Interviewer: What kind of surface does this nanobody cover on its target, a pentapeptide repeat-containing protein from an Alphaproteobacteria bacterium? Here are the two sequences, each numbered straight along the chain shown, not by an antibody scheme.
Target: MGRHARARKIPSMSVSKRFRTPHDSGRQVAILCKETGATLFMAELPKEADTEPPARRMGIALELALRAEADLSGADLRGVIAQDLQSFEGKLAGADFTGADLSNLECIGCDVRQTRFAGASLAKADFRGCDLRGADLTGADIRHAQFQFCNARGALFVNPLADQTYFWTTKLYDATFSGVEPGKIIFEDCNYSEPDAGED
Starting nanobody: EVQLVESGGGLVQAGGSLGLSCSASGLTFDKYDFGWYRQAPGKQREFVARIFTRSKAQYADTVKGRFTISRDNAKNTVYLQMNSLKPEDTAVYYCSSSKPRRPTYWGQGTLVTVSS

Computed backbone of the complex, before any changes:
């Protein structure tokens, strides 16, 4: 758990715009749908989070929501700080993690279709058995990340920060790879031109 | 030396059930994902089912609802319970083990024949 007991206070004005909620009072943090503003999950944070900046408080809320198996489809999670996050069969289609710190993410069997990871840190992330169709990883840090048994058809890997990035047994038909130096991404047993039969 | 040993294959009538086992040795079992694949004569090997380290499972569309993969970390064993078997399920079934940045290991296979 990335929970921290002490942190410098962050001025509420500069950080509250993205994480303010109808119930942002005391220790409650709402995770909102970006498009509609609807509350997807209301987290009750532990006392130790009182001194954390809003992005970390949202990270704690995200951890609680995933443990509660909440449907976070379309969630506005831009800039969230959630290192070492674990998501098992998470429902995250269309969620927006633009600029998030998701270093060391473990994501198994998750629905991350059309999820925006633009500019996010996914350093050392482990995606296994995930549906990444149409996901946007433009400018993402994917150094030491691994994608195994994934469906990444149509995903965007444009100008990523890549080094020792591994794709194994992953569907990559229509995926875009650009702005990557040779040898920085390792592919093994991946399907680049497989016919679109037996759609997942 | 890593060894994967399948067992439980045999002849079964259409509509019947059969349970396969895969015993693993020579690896740290709870750190590996495992899969079942099958190969019918003259056809390419195809994915059947996979189970991840956290016991989450995935299935090929052709077997969903009929087959169940499971694992017992204490016994270093992976199982495939096959129900409502069809003649099209006739194949040699292979257990595989996988871990990022490590070779995929394969068993020798066990034959399943489903008679019509």
């Amino acid at each position: 758990m990335g929970r921290h007991a002490r942190a410098r206070k962050i001025p509420s004005m500069s950080v509250s715009k993205r994480f303010r909620t109808p119930h942002d009072s005391g220790r409650q943090v709402a995770i909102l749908c970006k498009e509609t503003g609807a509350t997807l999950f209301m987290a009750e944070l532990p006392k130790e989070a009182d001194t954390e900046p809003p992005a970390r408080r949202m990270g704690i809320a995200l951890e609680l929501a995933l443990r509660a198996e909440a449907d976070l489809s379309g969630a506005d999670l831009r800039g969230v700080i959630a290192q070492d996050l674990q998501s098992f069969e998470g429902k995250l289609a269309g969620a927006d993690f633009t600029g998030a710190d998701l270093s060391n993410l473990e994501c198994i069997g998750c629905d991350v279709r059309q999820t925006r990871f633009a500019g996010a840190s996914l350093a050392k992330a482990d995606f296994r058995g995930c549906d990444l169709r149409g996901a946007d990883l433009t400018g993402a840090d994917i150094r030491h990340a691994q994608f195994q048994f994934c469906n990444a058809r149509g995903a965007l890997f444009v100008n990523p920060l890549a080094d020792q990035t591994y794709f194994w047994t992953t569907k990559l038909y229509d995926a875009t790879f650009s702005g990557v130096e040779p040898g920085k991404i390792i592919f093994e047993d991946c399907n680049y031109s497989e016919p679109d039969a037996g759609e997942d | 030396e890593v060894q994967l040993v399948e067992s439980g294959g045999g002849l079964v009538q259409a509509g019947g059930s059969l349970g396969l086992s895969c015993s693993a040795s020579g690896l740290t079992f709870d750190k590996y994902d495992f899969g079942w694949y099958r190969q019918a004569p003259g056809k390419q090997r195809e994915f059947v089912a996979r189970i991840f380290t956290r016991s989450k499972a995935q299935y090929a569309d052709t077997v969903k609802g009929r087959f169940t993969i499971s694992r017992d970390n204490a016994k270093n064993t992976v199982y495939l319970q096959m129900n409502s078997l069809k003649p099209e399920d006739t194949a040699v079934y292979y257990c595989s083990s996988s871990k990022p940045r490590r070779p995929t290991y394969w068993g020798q296979g066990t034959l399943v024949t489903v008679s019509s």

Designer: It covers a patch of strands and loops where greasy and charged residues sit side by side. The target offers Phe88, Ile108, Phe149 and Trp168 as nonpolar surface, with Glu106, Asp126 and Arg128 among them. In the starting model, the binder's Asp33 in CDR1 pairs with Arg128, its CDR2 lies across the middle, and its CDR3 reaches toward Gln146, Gln148 and Trp168. All of this, poses and rankings alike, comes from computed models of the complex and how confident they look, not from laboratory measurement.

Interviewer: The first round makes two substitutions, Asp33Gln and Arg54Gly. What is at stake?

Designer: In the template, Asp33 forms a salt bridge with the target's Arg128. Arg54, in CDR2, lies against Phe88 and Ile108 and pairs with Glu106. The double variant ranks worse, so the template stays. The model gives no trustworthy placement for either new residue. A likely reason is lost charge: glutamine is neutral, and glycine has no side chain at all.

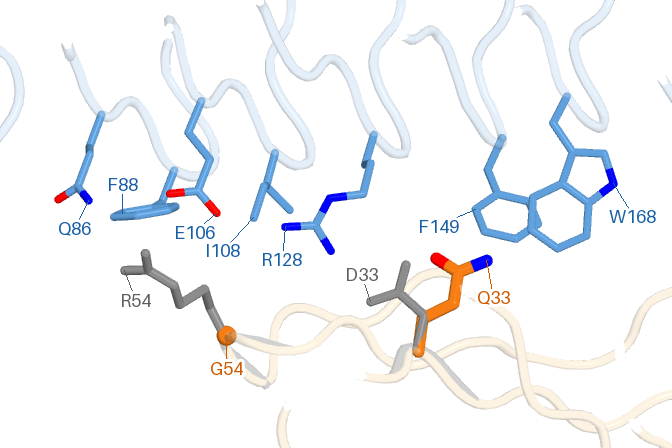
Asp33Gln and Arg54Gly laid onto the earlier design's pose, near the target's Arg128, Glu106, Phe88 and Ile108. In every panel, a dashed line is a polar contact in that particular model; some don't hold up in repeat predictions, and the text doesn't count them.

Interviewer: The next round puts bulk at the same two places: Asp33Trp with Arg54Leu.

Designer: The old contacts are the same, two salt bridges plus Arg54's hold on Phe88 and Ile108. This pair also ranks worse than the template, which is kept. Again the pose is too uncertain to read contacts from. Both replacements are nonpolar, so neither can pair with Arg128 or Glu106, which probably matters here.

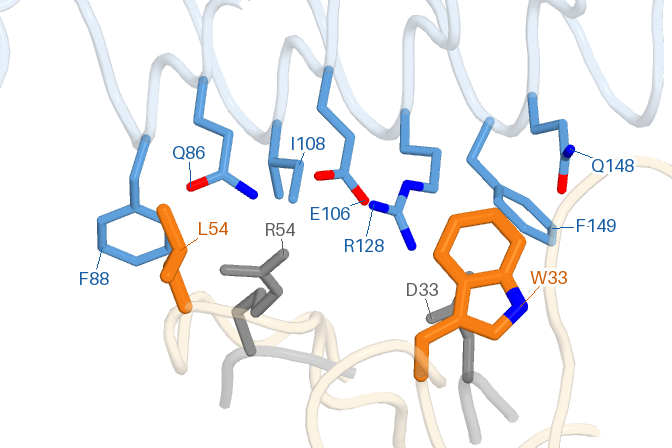
Asp33Trp and Arg54Leu beside the target's Arg128, Glu106, Phe88 and Ile108.

Interviewer: Now Arg54Gln comes with Ser98Asp in CDR3. What does Ser98 do beforehand?

Designer: Ser98 is a small residue resting against the target's Phe149 and Trp168, while Arg54 keeps its pairing with Glu106. The template holds its place, as the variant ranks worse. No reliable contacts emerge for either residue. One plausible reading is that a charged aspartate suits two aromatic neighbors poorly, though the loss of Arg54's charge may contribute just as well.

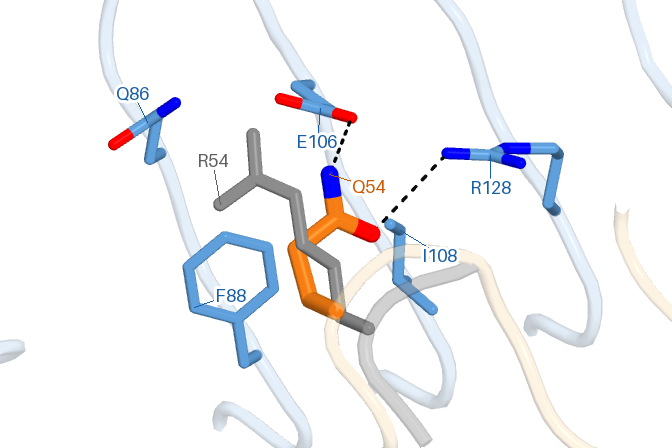
Arg54Gln near the target's Phe88, Glu106, Ile108 and Arg128.

Interviewer: This round stays within CDR2: Thr53Ile and Gln58Val.

Designer: Thr53 hydrogen-bonds to Arg128, and Gln58 to the backbone of Gly129. With both replaced, the design ranks better and becomes the new template. Ile53 now nestles against Phe88 and Ile108, and Val58 against Gly129. The whole pose shifts: the binder's Phe47 gains Phe149 and Thr169, and Lys56 gains Gly109, while Arg54 gives up its salt bridge with Glu106, Ser98 leaves Phe149 and Pro100 leaves Gln146. Nonpolar side chains probably suit this greasy stretch, but the two substitutions can't be credited separately.

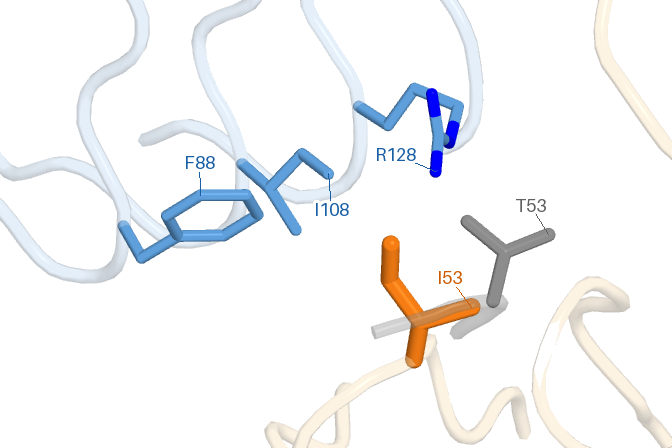
Thr53Ile near the target's Phe88, Ile108 and Arg128.

Interviewer: From that template, Asp33Thr is joined by Pro100Ala.

Designer: Asp33 still pairs with Arg128, and Pro100, in CDR3, now sits against Asp126 and Arg128. The variant ranks far worse and is dropped. Neither new residue gets a dependable placement. Threonine carries no charge for Arg128, and alanine offers less surface than proline, so either change could be to blame.

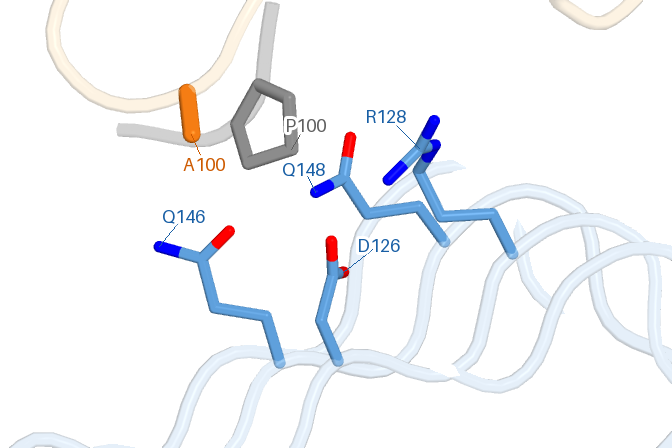
Pro100Ala laid onto the earlier design's pose, near the target's Asp126, Arg128, Gln146 and Gln148.

Interviewer: A single substitution this time, Phe52Glu.

Designer: Phe52 sits in the middle of CDR2's footprint, touching Ile108, Arg128, Gly129 and Phe149 on the target. Replacing it ranks far worse, and the template remains. The model can't place Glu52 with any assurance. With nothing else altered, the drop belongs to this position. Glutamate could in principle attract Arg128, but it presumably can't replace an aromatic ring against Ile108 and Phe149.

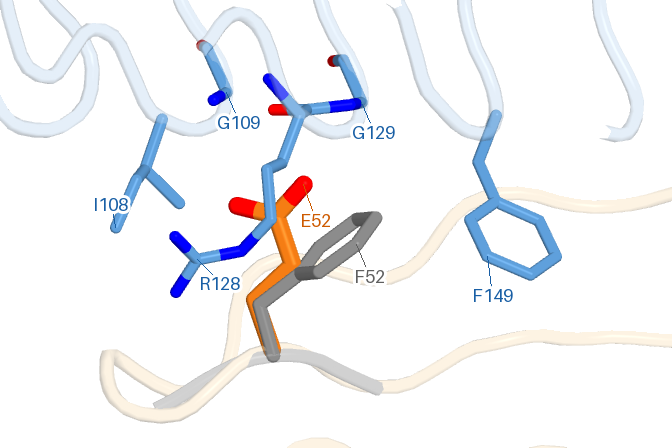
Phe52Glu laid onto the earlier design's pose, near the target's Ile108, Arg128, Gly129 and Phe149.

Interviewer: Arg54Gln returns, now with Ser98Phe.

Designer: Since the pose shifted, Arg54 touches only Phe88, and Ser98 just grazes Trp168. The pair ranks far worse than the template, which carries on. There are no firm contacts to explain it. An aromatic residue near Trp168 looks reasonable on paper, so the cause stays open, and the two substitutions can't be separated.

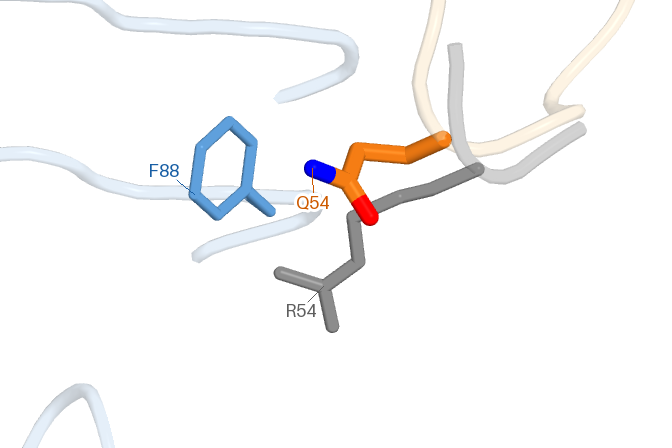
Arg54Gln near the target's Phe88.

Interviewer: What about Arg50Val with Ser98Arg?

Designer: Arg50, in CDR2, lies against Phe149, and Ser98 has only that slight touch on Trp168. This combination ranks better, so it becomes the template. Val50 keeps the contact with Phe149, while Arg98 now covers both Phe149 and Trp168. Lys56 picks up Phe88 as Ile53 lets go of it. The longer side chain at 98 plausibly helps by reaching both aromatics, although Val50 may share the credit.

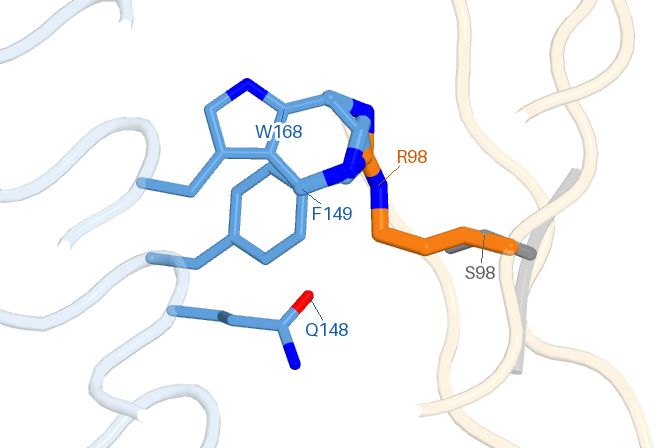
Ser98Arg near the target's Gln148, Phe149 and Trp168.

Interviewer: Next come Asp33Trp and Val50Glu.

Designer: Asp33 holds its salt bridge with Arg128, and Val50 rests on Phe149. The result ranks far worse, leaving the template unchanged. Neither residue can be placed with confidence. The likely trouble is a swap of characters: the charge facing Arg128 disappears, and a new one arrives beside the nonpolar Phe149.

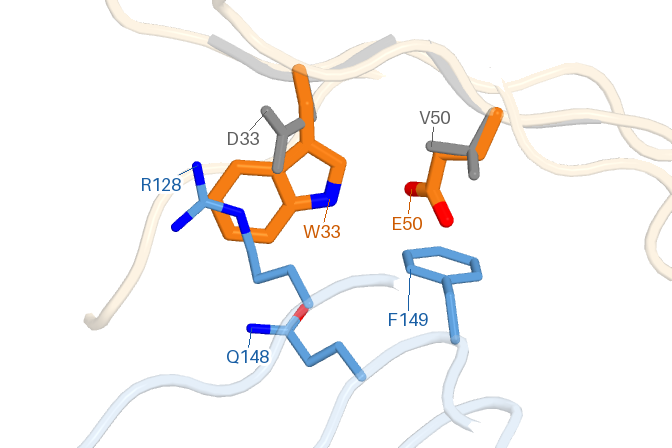
Asp33Trp and Val50Glu laid onto the earlier design's pose, near the target's Arg128, Gln148 and Phe149.

Interviewer: Two CDR3 arginines change together here: Arg98Lys and Arg101Asn.

Designer: Arg98 covers Phe149 and Trp168. Arg101 hydrogen-bonds to the backbone of Lys124 and His144 and lies along Gln146. The variant ranks worse, so both arginines stay. Lys98 merely brushes Gln148, Asn101 finds no lasting partner, and Pro100 loses Asp126. Asparagine is shorter than arginine, which may explain the lost reach at 101. Lysine keeps the charge at 98 but not the contacts.

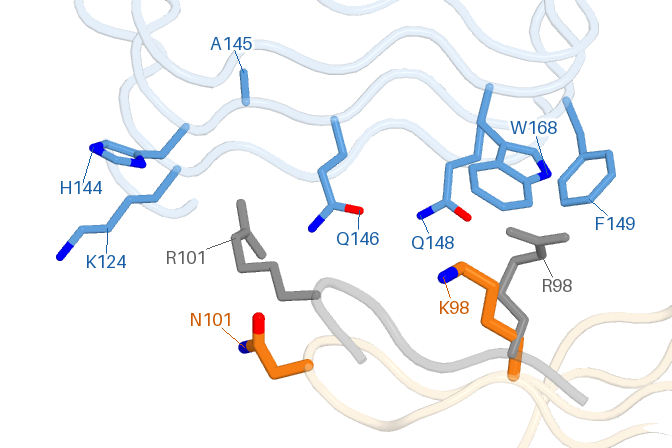
Arg98Lys and Arg101Asn near the target's Lys124, His144, Gln148, Phe149 and Trp168.

Interviewer: Lys56Phe is on its own in this round.

Designer: Lys56 is a CDR2 residue lying over Phe88, Glu89 and Gly109. The substitution ranks better, and Phe56 enters the template. It keeps Glu89 and Gly109 but not Phe88, so the contact list alone doesn't explain the gain. A flat, nonpolar ring may simply fit this edge better than a flexible charged chain. As a lone change, it does earn the credit.

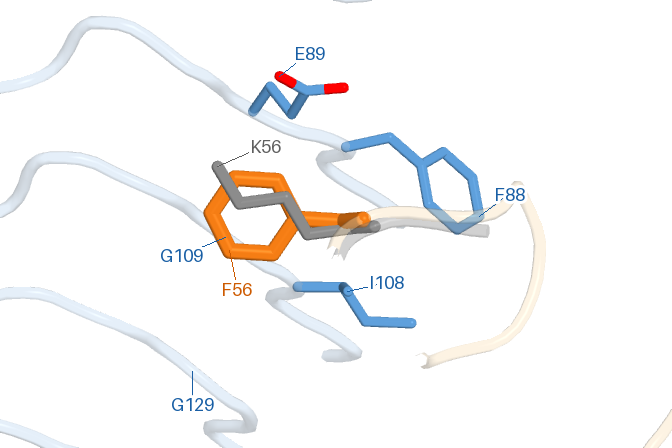
Lys56Phe near the target's Phe88, Glu89, Ile108 and Gly109.

Interviewer: Then Asp33Asn with Phe56Leu.

Designer: Asp33 is paired with Arg128, and Phe56 sits on Glu89 and Gly109. The double variant ranks far worse, so the template is retained. Its contacts can't be read reliably. Asparagine is close to aspartate in size but neutral, which hints that charge counts at 33. Leucine also removes the ring at 56, so the blame remains shared.

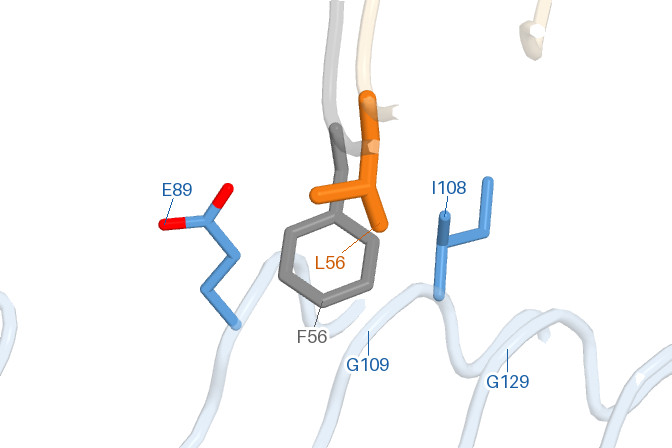
Phe56Leu near the target's Glu89, Ile108, Gly109 and Gly129.

Interviewer: The following pair is Val58Leu and Arg98Pro.

Designer: Val58 only skims Gly129 and Phe149, whereas Arg98 now hydrogen-bonds to Gln148 and leans on Trp168. The pair ranks far worse and goes no further. Yet Leu58 presses more firmly on Gly129 and Phe149, Pro98 touches Phe149 and Trp168, and Arg101 gains a hydrogen bond to the backbone of Gln164. Those contacts don't account for so large a drop. The clearest loss is Arg98's hydrogen bond, which proline's side chain cannot make.

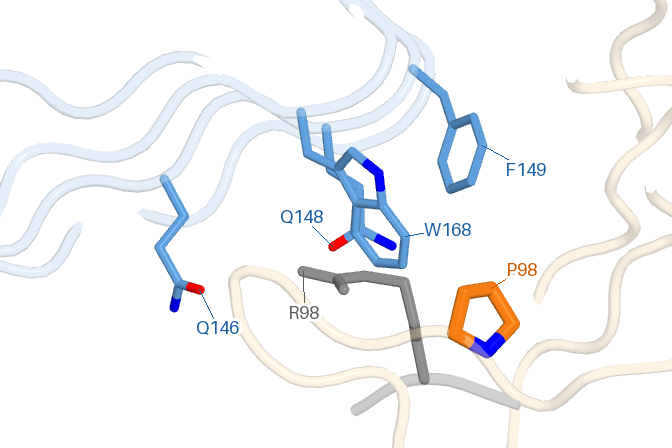
Arg98Pro near the target's Gln146, Gln148, Phe149 and Trp168.

Interviewer: Arg98Pro appears again, this time beside Phe56Asn.

Designer: The template has Phe56 against Glu89 and Gly109, and Arg98 bound to Gln148 and Trp168. This version, too, ranks far worse, and the template stands. Asn56 keeps only Glu89, and Pro98 keeps only a contact with Phe149. A small polar side chain probably covers less of the edge than phenylalanine does, but the loss of Arg98 is tangled up with it.

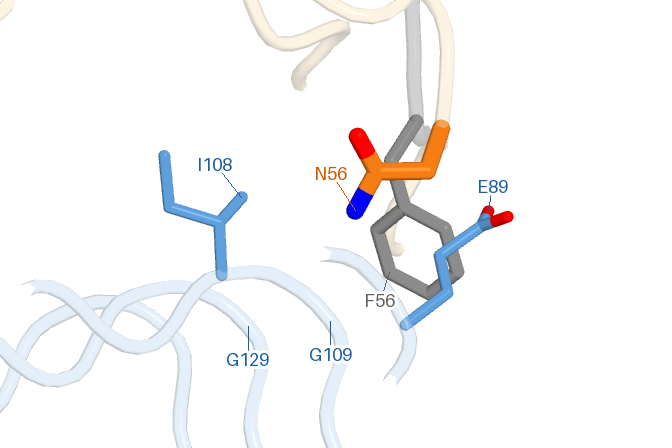
Phe56Asn near the target's Glu89, Ile108, Gly109 and Gly129.

Interviewer: Larger rings come next, with Val50Phe and Arg101Tyr.

Designer: Val50 lies on Phe149. Arg101 hydrogen-bonds to the backbone of Lys124 and His144 and forms a salt bridge with Asp126. The variant ranks worse, and the template is unchanged. Phe50 still meets Phe149, and Val58 joins it there. Tyr101 keeps the hydrogen bond to His144's backbone and touches Gln146, but it lacks the positive charge to pair with Asp126, a probable part of the cost.

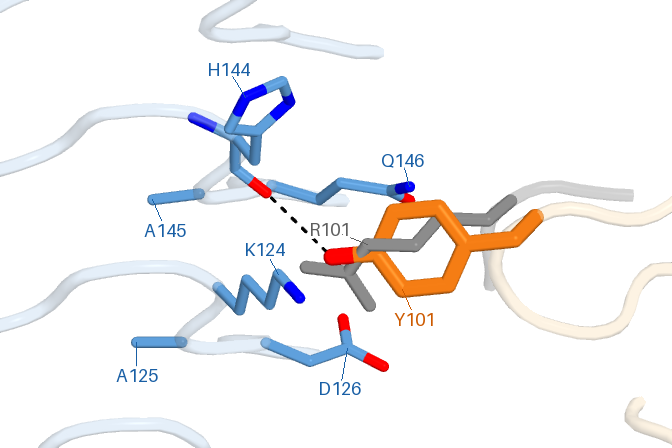
Arg101Tyr near the target's Lys124, Asp126, His144 and Gln146.

Interviewer: Phe52Gly is another lone substitution.

Designer: Phe52 still spans Ile108, Arg128, Gly129 and Phe149. Its removal ranks far worse, so the phenylalanine stays. Gly52 holds nothing steadily, and Phe56 moves from Glu89 and Gly109 onto Ile108. With no side chain at 52, the middle of CDR2 presumably loses its nonpolar anchor, and its neighbor shifts.

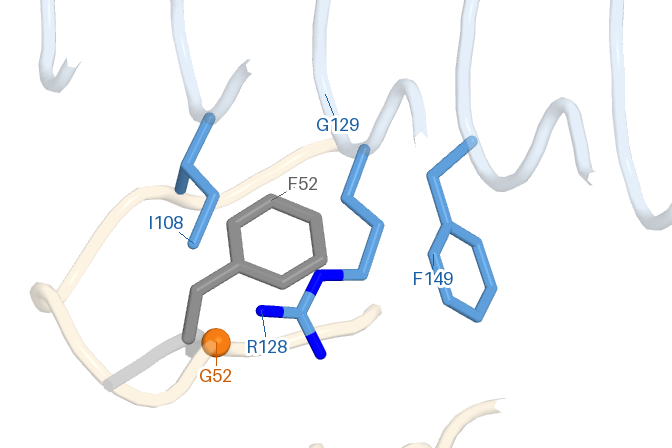
Phe52Gly near the target's Ile108, Arg128, Gly129 and Phe149.

Interviewer: And Val58Ser with Arg101His?

Designer: Val58 has its light touch on Gly129 and Phe149, and Arg101 its links to Lys124, His144 and Asp126. The pair ranks far worse, and the template is kept. Ser58 has no lasting contact, His101 only skims His144 and Gln146, and Asp33 now lies against Arg128. Histidine is shorter than arginine and usually neutral, so losing the bond to Asp126 is a reasonable suspect, alongside the less greasy residue at 58.

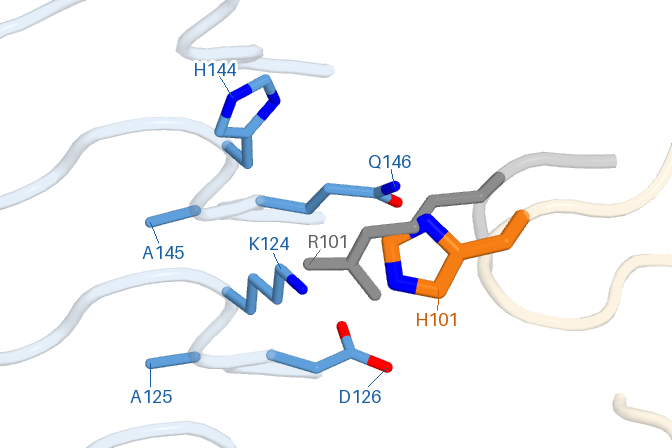
Arg101His near the target's Lys124, Asp126, His144 and Gln146.

Interviewer: So which design stands at the end?

Designer: The template set by Lys56Phe does. It combines Thr53Ile, Gln58Val, Arg50Val, Ser98Arg and Lys56Phe, and ranks far better than the start, though confidence in its modelled interface is only moderate.
Final nanobody: EVQLVESGGGLVQAGGSLGLSCSASGLTFDKYDFGWYRQAPGKQREFVAVIFIRSFAVYADTVKGRFTISRDNAKNTVYLQMNSLKPEDTAVYYCSSRKPRRPTYWGQGTLVTVSS

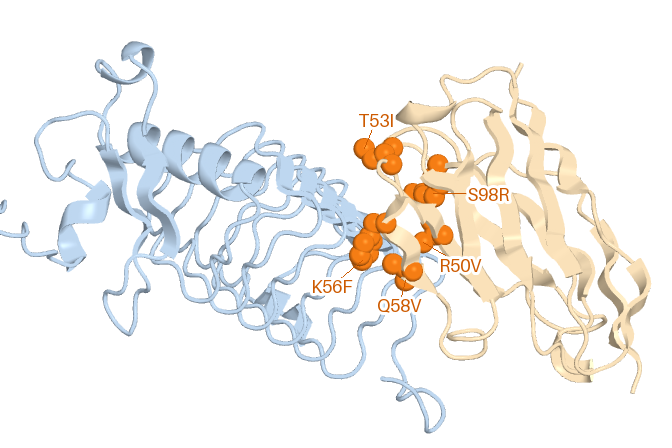
The whole final complex, with the target in pale blue, the binder in pale orange and the side chains that differ from the start as orange spheres.

Interviewer: What does this target want from a binder?

Designer: The predictions favor a nonpolar CDR2 framed by well-placed charges. Phe52 is the clearest case: glutamate and glycine each fail there alone, so an aromatic ring over Ile108 and Phe149 looks valuable. Phe56 beats lysine in a direct comparison, while leucine and asparagine fall behind only in company with other changes. Ile53, Val58 and Val50 fit the same greasy surface, but each arrives with a partner, so their separate worth is unknown.

For charge, the predictions favor a negative residue at 33 facing Arg128. Every replacement there, whether polar or bulky, ranks lower, though always alongside a second change. Arginine at 101 can reach the backbone of Lys124 and His144 and pair with Asp126; asparagine, tyrosine and histidine all do less in the models. Arginine also looks best at 98, near Gln148 and Trp168, and proline there accompanies two large drops. Keeping Arg54 and Pro100 is the cautious choice, since no variant altering either one ranks better.

What to avoid, then, is a charge or a gap at 52, and, with less certainty, acid beside Phe149 or the loss of charge at 33 and 101. Whether any of these designs really binds remains unknown.